Engineer: A tyrosine ends the target's chain and is the only aromatic residue at the site. What can a 90-residue minibinder make of this surface?

The target, a 2Fe-2S ferredoxin-type domain-containing protein from Pseudomonadota, is MATVLFVEASGAEHRIDVPTGENLMRAALNEGLDGMVGECGGGLACATCHCYVEEDWADRLPAPAQTELDMLECTASERRPSSRLGCQIIASDALDGLVVHLPAAQY

The starting binder is SRRRFLRIIKHQFERLAKLPRDKIVRILKIMISNLFSGPFFDRDDLEFVREVIELFLDYIKDRKFDEEEVEEVLKSENFMEVFLKVIRSR

Predicted complex (target, then binder):
Amino acid sequence: MATVLFVEASGAEHRIDVPTGENLMRAALNEGLDGMVGECGGGLACATCHCYVEEDWADRLPAPAQTELDMLECTASERRPSSRLGCQIIASDALDGLVVHLPAAQY
Amino acid sequence: SRRRFLRIIKHQFERLAKLPRDKIVRILKIMISNLFSGPFFDRDDLEFVREVIELFLDYIKDRKFDEEEVEEVLKSENFMEVFLKVIRSR
């Protein structure tokens, strides 16, 4: 279980309890958050689950795979060093307190 | 929805145009390899599947991919399985 803070582009904050093993895209969709689309369902076929990981957390997440890095070139909003695809971030106790910022547009 | 998915893919193709060609090929391969694998796709909705396949094939044609690039992008077993299903369906 991890409590994750999702900050929308508007500044609206959502604290979501994410079960261990669930990805952040699914959690955001289940809560109906604006700013998360996940149109391909986490299959890495689209880049609509883009998020920015808070700086304090950057070194505490597993490094993204090369396929994720490649797909990050397709995001609608600007790619930053903090960019990740939310479907690739899997909740665990180690991620309790994680903060991610959602971009203004996913497509 | 089917319309939103197609729109998203078209926008992604527009964003790909700004990238080096080798990255375009690599990203298309990733997209095609994972296409129809997600839980939201109905692989038996052959009309939609055909529309998506045509969208990718049109992009490959418009970008004038050479034979090696086409082979690299389309050699995915997932894509070939779905493509053959569409052709064989009538």
């Amino acid at each position: 279980m991890a409590t994750v803070l999702f900050v929308e582009a508007s500044g609206a904050e959502h604290r979501i309890d994410v079960p261990t093993g669930e990805n952040l895209m699914r959690a955001a969709l289940n809560e109906g958050l604006d700013g998360m689309v996940g149109e391909c369902g986490g299959g890495l076929a689209c880049a609509t689950c883009h998020c920015y990981v808070e700086e304090d957390w950057a070194d505490r997440l597993p490094a993204p795979a090369q396929t994720e890095l490649d797909m990050l070139e397709c995001t609608a909003s600007e790619r930053r060093p903090s960019s990740r695809l939310g479907c690739q971030i899997i909740a665990s106790d180690a991620l309790d307190g994680l903060v991610v910022h959602l971009p203004a547009a996913q497509y | 929805s089917r319309r939103r998915f197609l729109r998203i893919i078209k926008h992604q193709f527009e964003r790909l145009a700004k990238l080096p060609r080798d990255k375009i090929v690599r990203i298309l391969k990733i997209m095609i390899s994972n296409l129809f694998s997600g839980p939201f796709f109905d692989r038996d909705d052959l009309e939609f599947v055909r529309e998506v396949i045509e969208l990718f094939l049109d992009y490959i044609k418009d970008r004038k991919f050479d034979e090696e690039e086409v082979e690299e992008v389309l050699k995915s077993e997932n894509f070939m399985e779905v493509f053959l299903k569409v052709i064989r369906s009538r």

Analyst: All structures and changes in binding here are computed, and none is confirmed by measurement. The binder's first helix runs past the target's E39, Y107, C46 and C74. Its second faces the target helix bearing D70, M71 and E73.

Engineer: Do the first round's replacements, R4→K, R15→Q and I30→Y, make the binder stickier?

Analyst: No, the prediction is less sticky. In the first helix, K4 lacks arginine's salt bridge to target E39, and Q15 loses the hydrogen bonds to the backbone of target C74 and T75. In the second, Y30 hydrogen-bonds to target D70 but leaves M71. The losses probably outweigh that bond, and the start remains the working design.

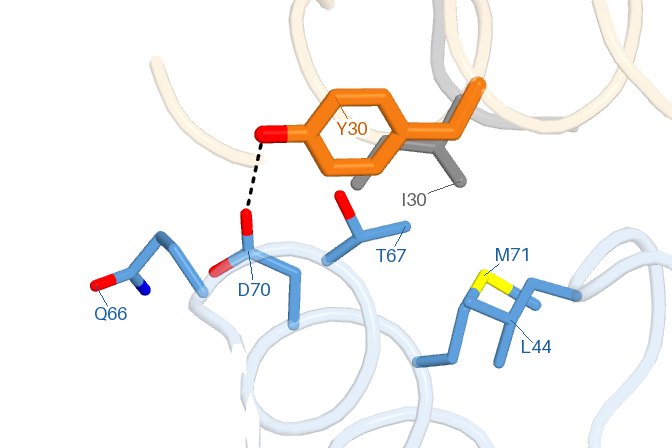
I30→Y near target T67, D70 and M71, with the old side chain gray, the new one orange and target residues blue. These views use one predicted model apiece and draw its polar contacts as dashes; the discussion ignores those that don't recur across predictions.

Engineer: Estimate how Q12→N, F40→E and F48→Y affect binding.

Analyst: They likely impair it severely. No reliable pose emerges, so only the old contacts offer clues. Q12, in the first helix, rests against target C46 and C74, which the shorter asparagine may not reach. Loop residue F40 meets target R26 and G41, while F48, in the third helix, has no stable contact. The working design stays.

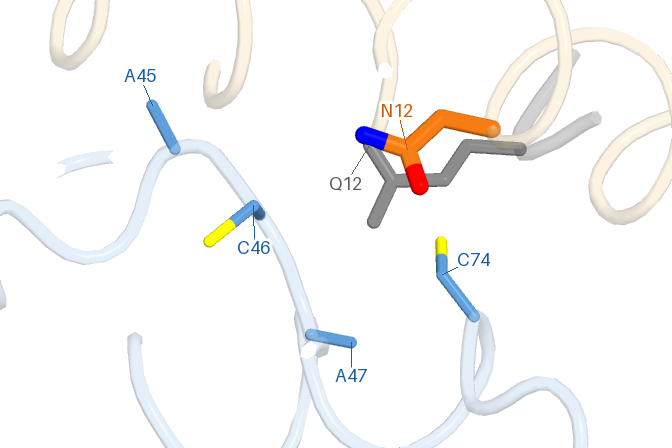
Q12→N with target A45, C46, A47 and C74.

Engineer: Does F5→M gain or lose affinity?

Analyst: It gains predicted affinity and becomes the working design. Like phenylalanine, this first-helix methionine lies against target E39, but its backbone also hydrogen-bonds there. Binder F40 picks up target C40, and binder N34 trades some packing for a hydrogen bond to target L44's backbone. A flexible chain may fit this loop better than a rigid ring.

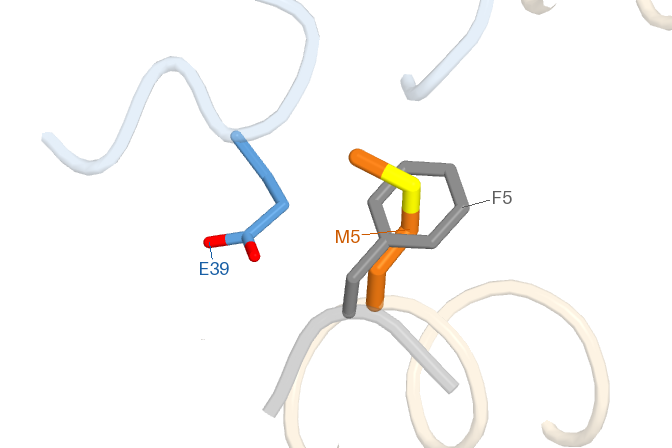
F5→M beside target E39.

Engineer: In the model, do I8→L, K23→R, I27→L and N34→S tighten or loosen the complex?

Analyst: They loosen the modelled complex greatly, leaving no dependable pose, and are dropped. I8 sits among target E39, T48 and Y107. Along the second helix, K23 pairs with target E73, I27 covers D70, E73 and C74, and N34 bonds to the backbone of G43 and L44. Even conservative replacements alter shape and reach, though none can be singled out.

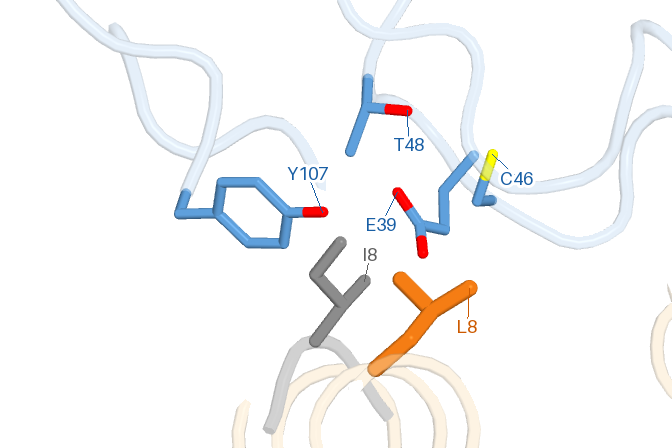
I8→L with target E39, C46, T48 and Y107.

Engineer: Might R7→L, F40→E, F48→Y and E68→K be expected to bind more poorly?

Analyst: No, they are predicted to bind better, and all enter the working design. L7 settles against target Y107, which arginine only grazes, plausibly giving the ring a nonpolar partner. E40 keeps target C40 and G41 but loses target R26. Y48 and the fourth helix's K68 make no lasting contact, and binder M5 trades its hydrogen bond for contact with target C40. With E40 and Y48 tolerated here, suspicion for round two falls on Q12→N, although the backgrounds differ.

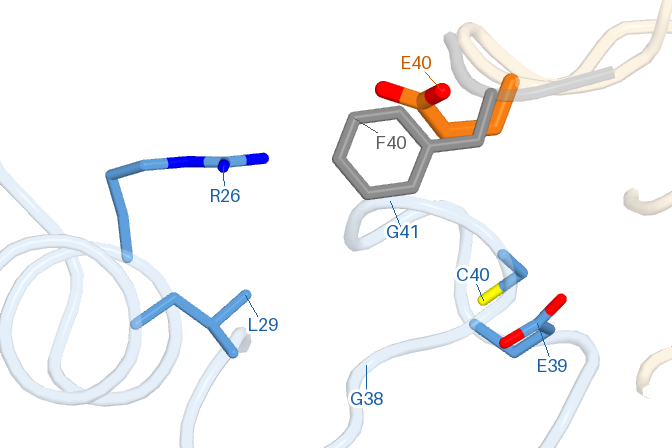
F40→E near target R26, C40 and G41.

Engineer: Would swapping in M5→L, L16→V, I27→V and E40→D improve our hit?

Analyst: No, that is a large predicted setback, so we keep the working design. L5 loses target C40, V27 loses E73 and C74, and D40 only brushes the target loop. Position 16, in the first helix, hardly reaches target C74 either way. The shorter side chains probably leave gaps.

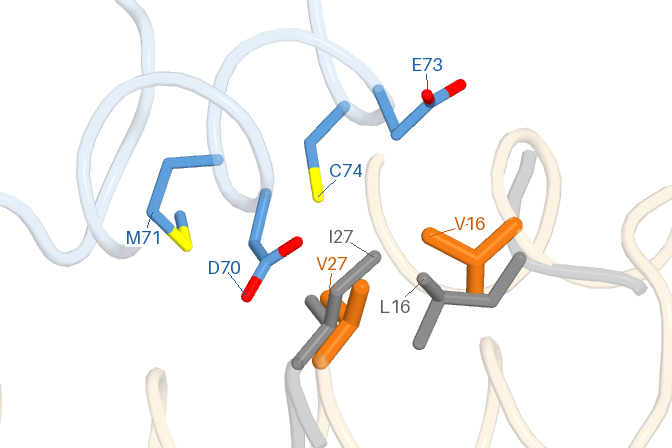
I27→V and L16→V near target D70, E73 and C74.

Engineer: Does M31→K make it stickier?

Analyst: No, it is predicted to be far less sticky and is not kept. This second-helix lysine still touches target M71 and adds a hydrogen bond to the backbone of A45, but binder Q12 loses target C46 and binder R15 loses packing on T75. One hydrogen bond seems too little to pay for a charge in a nonpolar spot.

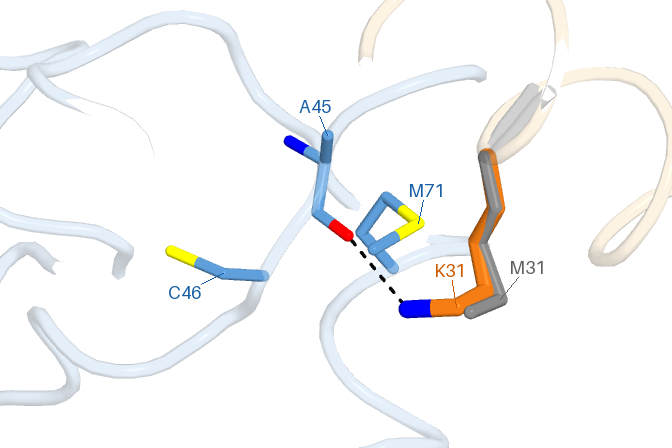
M31→K with target A45, C46 and M71.

Engineer: What is your estimate for H11→K, N34→G and S76→N?

Analyst: They likely improve binding, and the working design takes all three. In the first helix, K11 lies against target Y107, which histidine scarcely reaches. G34 gives up the hydrogen bonds to target G43 and L44, and loop residue N76 has no regular contact. Binder M5 moves from target C40 to C46, I8 also gains C46, and I30 gains L44. Glycine may let the helices seat closer, but its contribution is not isolated.

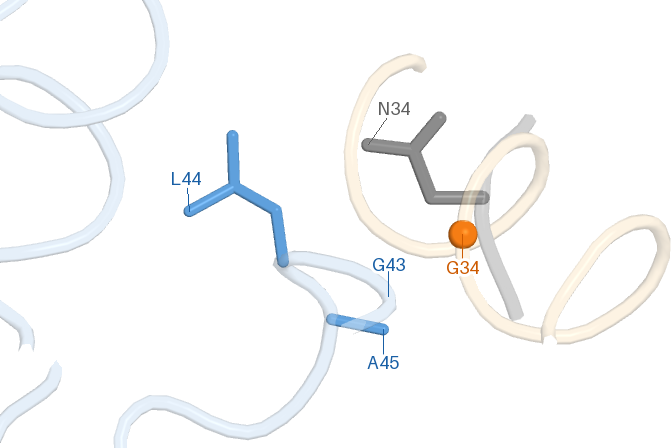
N34→G beside target G43, L44 and A45.

Engineer: Is affinity gained or lost with R4→Q, Q12→R, I30→L and L35→Q?

Analyst: Much predicted affinity is lost, and the working design stands. Q4 trades the salt bridge with target E39 for a hydrogen bond to Y107. R12 abandons target C46 and C74 to bond with the backbone of T75 and A76. L30 loses target L44 and D70, while Q35, in the second helix, keeps A45. Binder L7 and I8 also lose contacts, suggesting a displaced first helix.

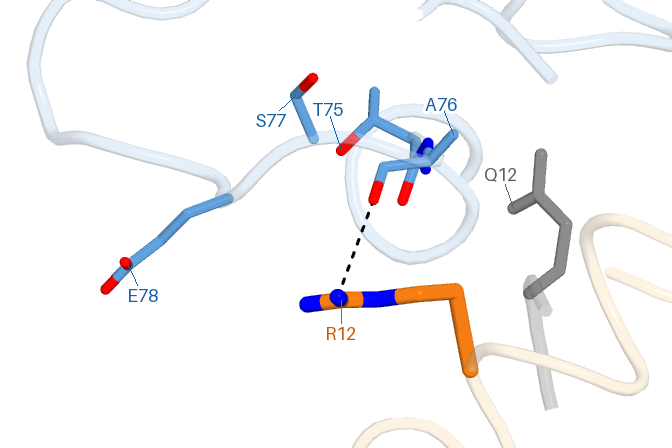
Q12→R near target T75 and A76, with the old binder laid onto the new pose.

Engineer: Do R4→L, L7→A, I8→L and R15→N tighten or loosen the modelled complex?

Analyst: They loosen it sharply in the prediction and are set aside. L4 cannot form a salt bridge with target E39, and both it and A7 lose Y107. L8 loses target C46, as does binder M5, and N15 no longer reaches T75 or A76. The first helix appears to lose its hold along its length.

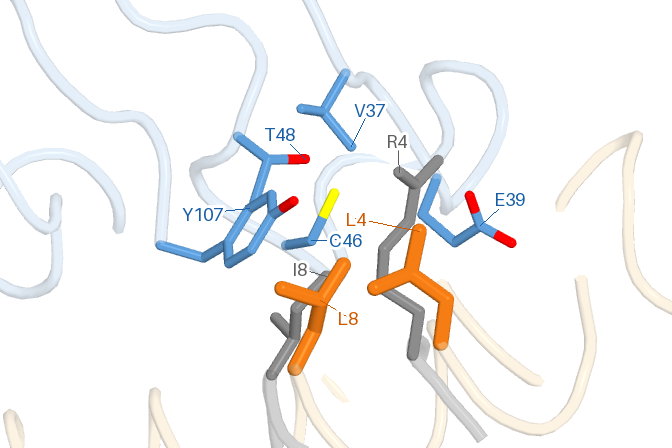
I8→L and R4→L with target E39, C46, T48 and Y107.

Engineer: Might M5→R, L16→E and L35→V be expected to bind more poorly?

Analyst: Yes, far poorer binding is expected, with no trustworthy pose, so none carries forward. M5 contacts target E39 and C46, L16 skims C74, and L35 rests on A45. Adding charges near those cysteines could be costly, but the contacts cannot settle the cause.

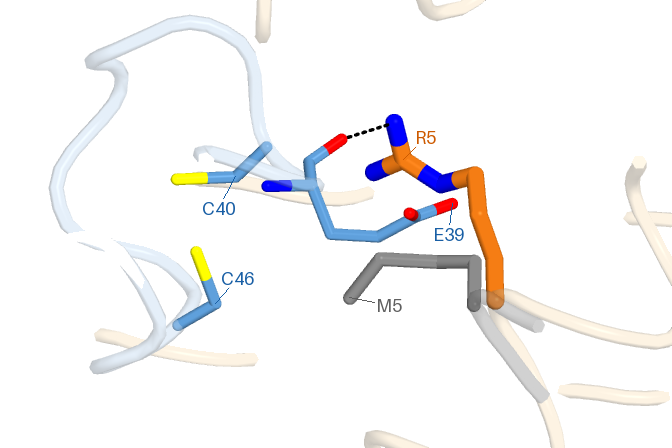
M5→R with target E39, C40 and C46.

Engineer: Would the I27→K variant improve on the working design?

Analyst: No, it is a major predicted setback and is discarded. Lysine keeps target D70 and C74 and adds a salt bridge to E73, while binder L19 loses E73. The contacts alone do not explain so large a drop. Perhaps isoleucine's branched, nonpolar bulk matters more, since binder K23 already pairs with E73 in the working design.

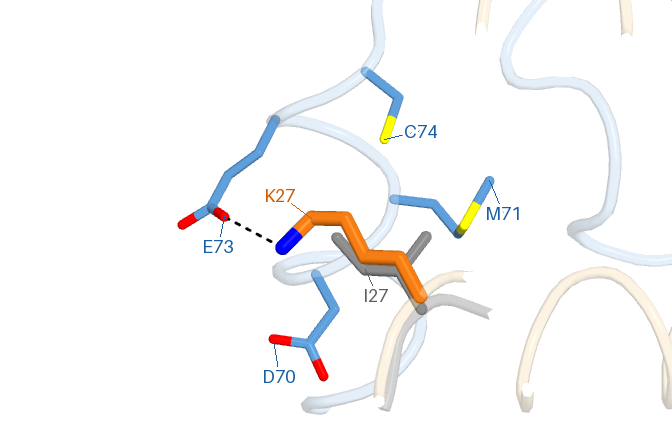
I27→K with target D70, M71, E73 and C74.

Engineer: Do L7→V, I8→V, K11→R and L35→F make it stickier?

Analyst: No, it is less sticky in the model, and the working design holds. V7 loses target Y107, V8 and binder M5 lose C46, and F35 only grazes A45. R11 adds a hydrogen bond to the backbone of target Y107, apparently too little to offset the thinner packing.

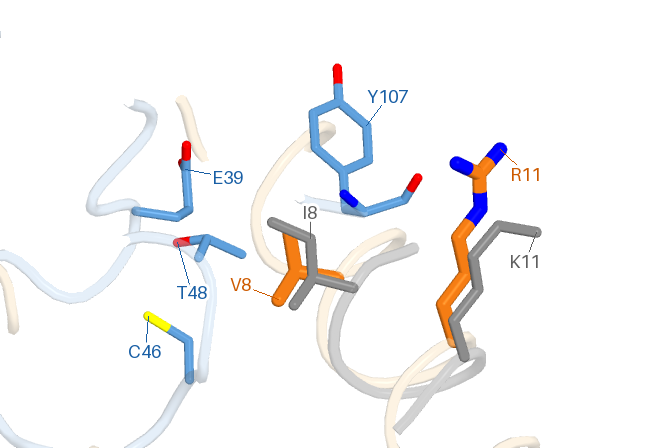
I8→V and K11→R with target E39, C46, T48 and Y107.

Engineer: Estimate the effect of I8→H, R26→D and L35→Q.

Analyst: They likely impair binding greatly and are not adopted. H8 hydrogen-bonds to the backbone of target C46 but leaves E39, as do binder S1 and R4, and Q35 slips from A45. In the second helix, D26 turns a salt bridge with target D70 into a meeting of like charges. Binder K23 picks up D70, but repulsion and the loss of E39 probably dominate.

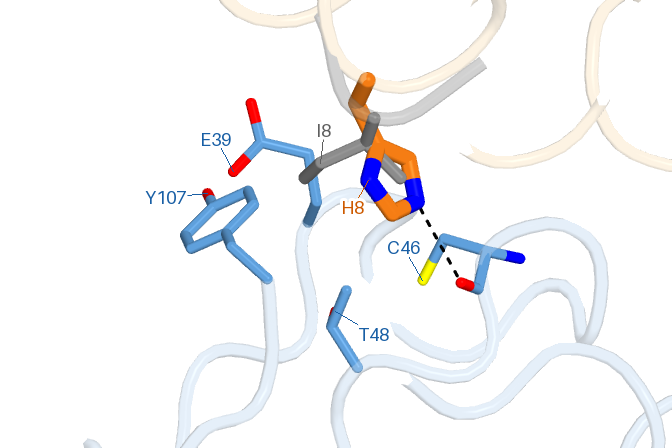
I8→H with target E39, C46, T48 and Y107.

Engineer: Do R4→H, L16→S and K23→Y gain or lose affinity?

Analyst: They lose a great deal of predicted affinity, with no credible pose, and the working design is unchanged. R4 and K23 form salt bridges with target E39 and E73, which largely neutral histidine and tyrosine are unlikely to replace. L16 has little target contact, so any cost of serine might lie in the binder's own packing.

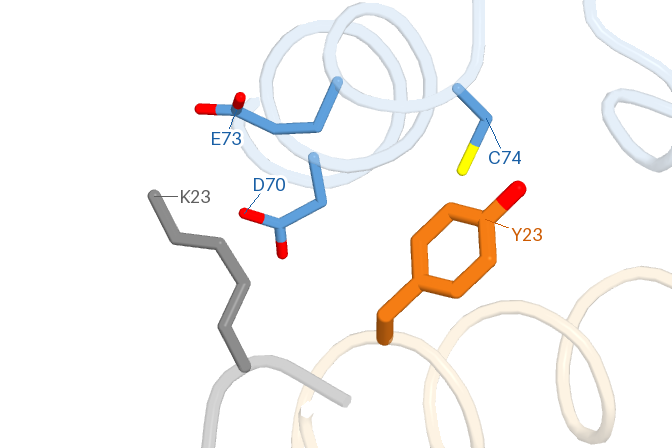
K23→Y near target D70, E73 and C74, with the variant laid onto the earlier design's pose.

Engineer: Do Q12→L, M31→R and L35→K tighten or loosen the modelled complex?

Analyst: They loosen the computed complex considerably and are rejected. L12 keeps target C74 but loses C46, including the backbone hydrogen bond. R31 leaves target M71 and K35 leaves A45, both forming salt bridges with E39, which binder S1 and R4 lose. The new charges seem to compete for an acid that already has a partner, while giving up nonpolar packing.

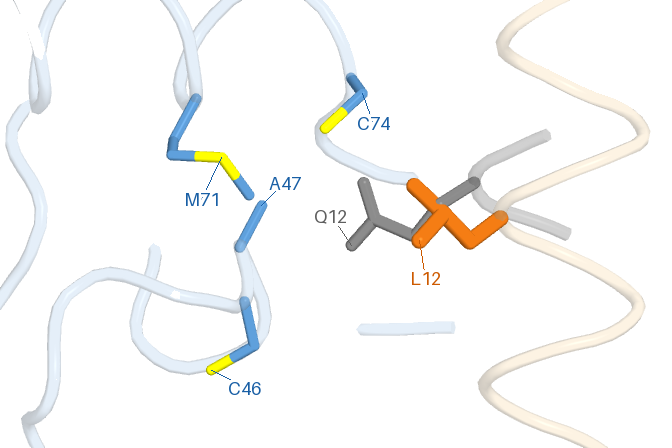
Q12→L with target C46, A47, M71 and C74.

Engineer: Which design is best overall?

Analyst: The working design from round eight, predicted to bind far better than the start, with a confidently modelled interface. It carries F5→M, R7→L, H11→K, N34→G, F40→E, F48→Y, E68→K and S76→N.

Its sequence is SRRRMLLIIKKQFERLAKLPRDKIVRILKIMISGLFSGPEFDRDDLEYVREVIELFLDYIKDRKFDEKEVEEVLKNENFMEVFLKVIRSR

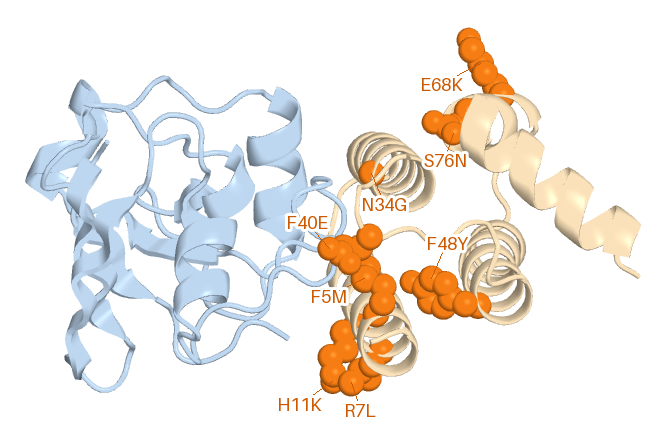
The final complex, with the target pale blue, the binder pale orange and side chains that differ from the start as orange spheres.

Engineer: What does this target want from a binder?

Analyst: The predictions favor nonpolar packing bordered by positive charges. Binder M5 and I8 cover target C46, L7 and K11 meet Y107, and I27, I30, M31 and L35 supply nonpolar bulk across C74, M71, L44 and A45. Binder R4, K23 and R26 pair with target E39, E73 and D70, respectively. Binder Q12 and R15 have the length and polarity to bond with the backbone of target C46 and C74, while position 34 can be as small as glycine.

They disfavor lysine at binder position 27 or 31, even when it adds a polar bond. Less certainly, because these replacements come in groups, they argue against shortening the packing side chains, replacing Q12, removing the salt bridges or placing an acid opposite target D70.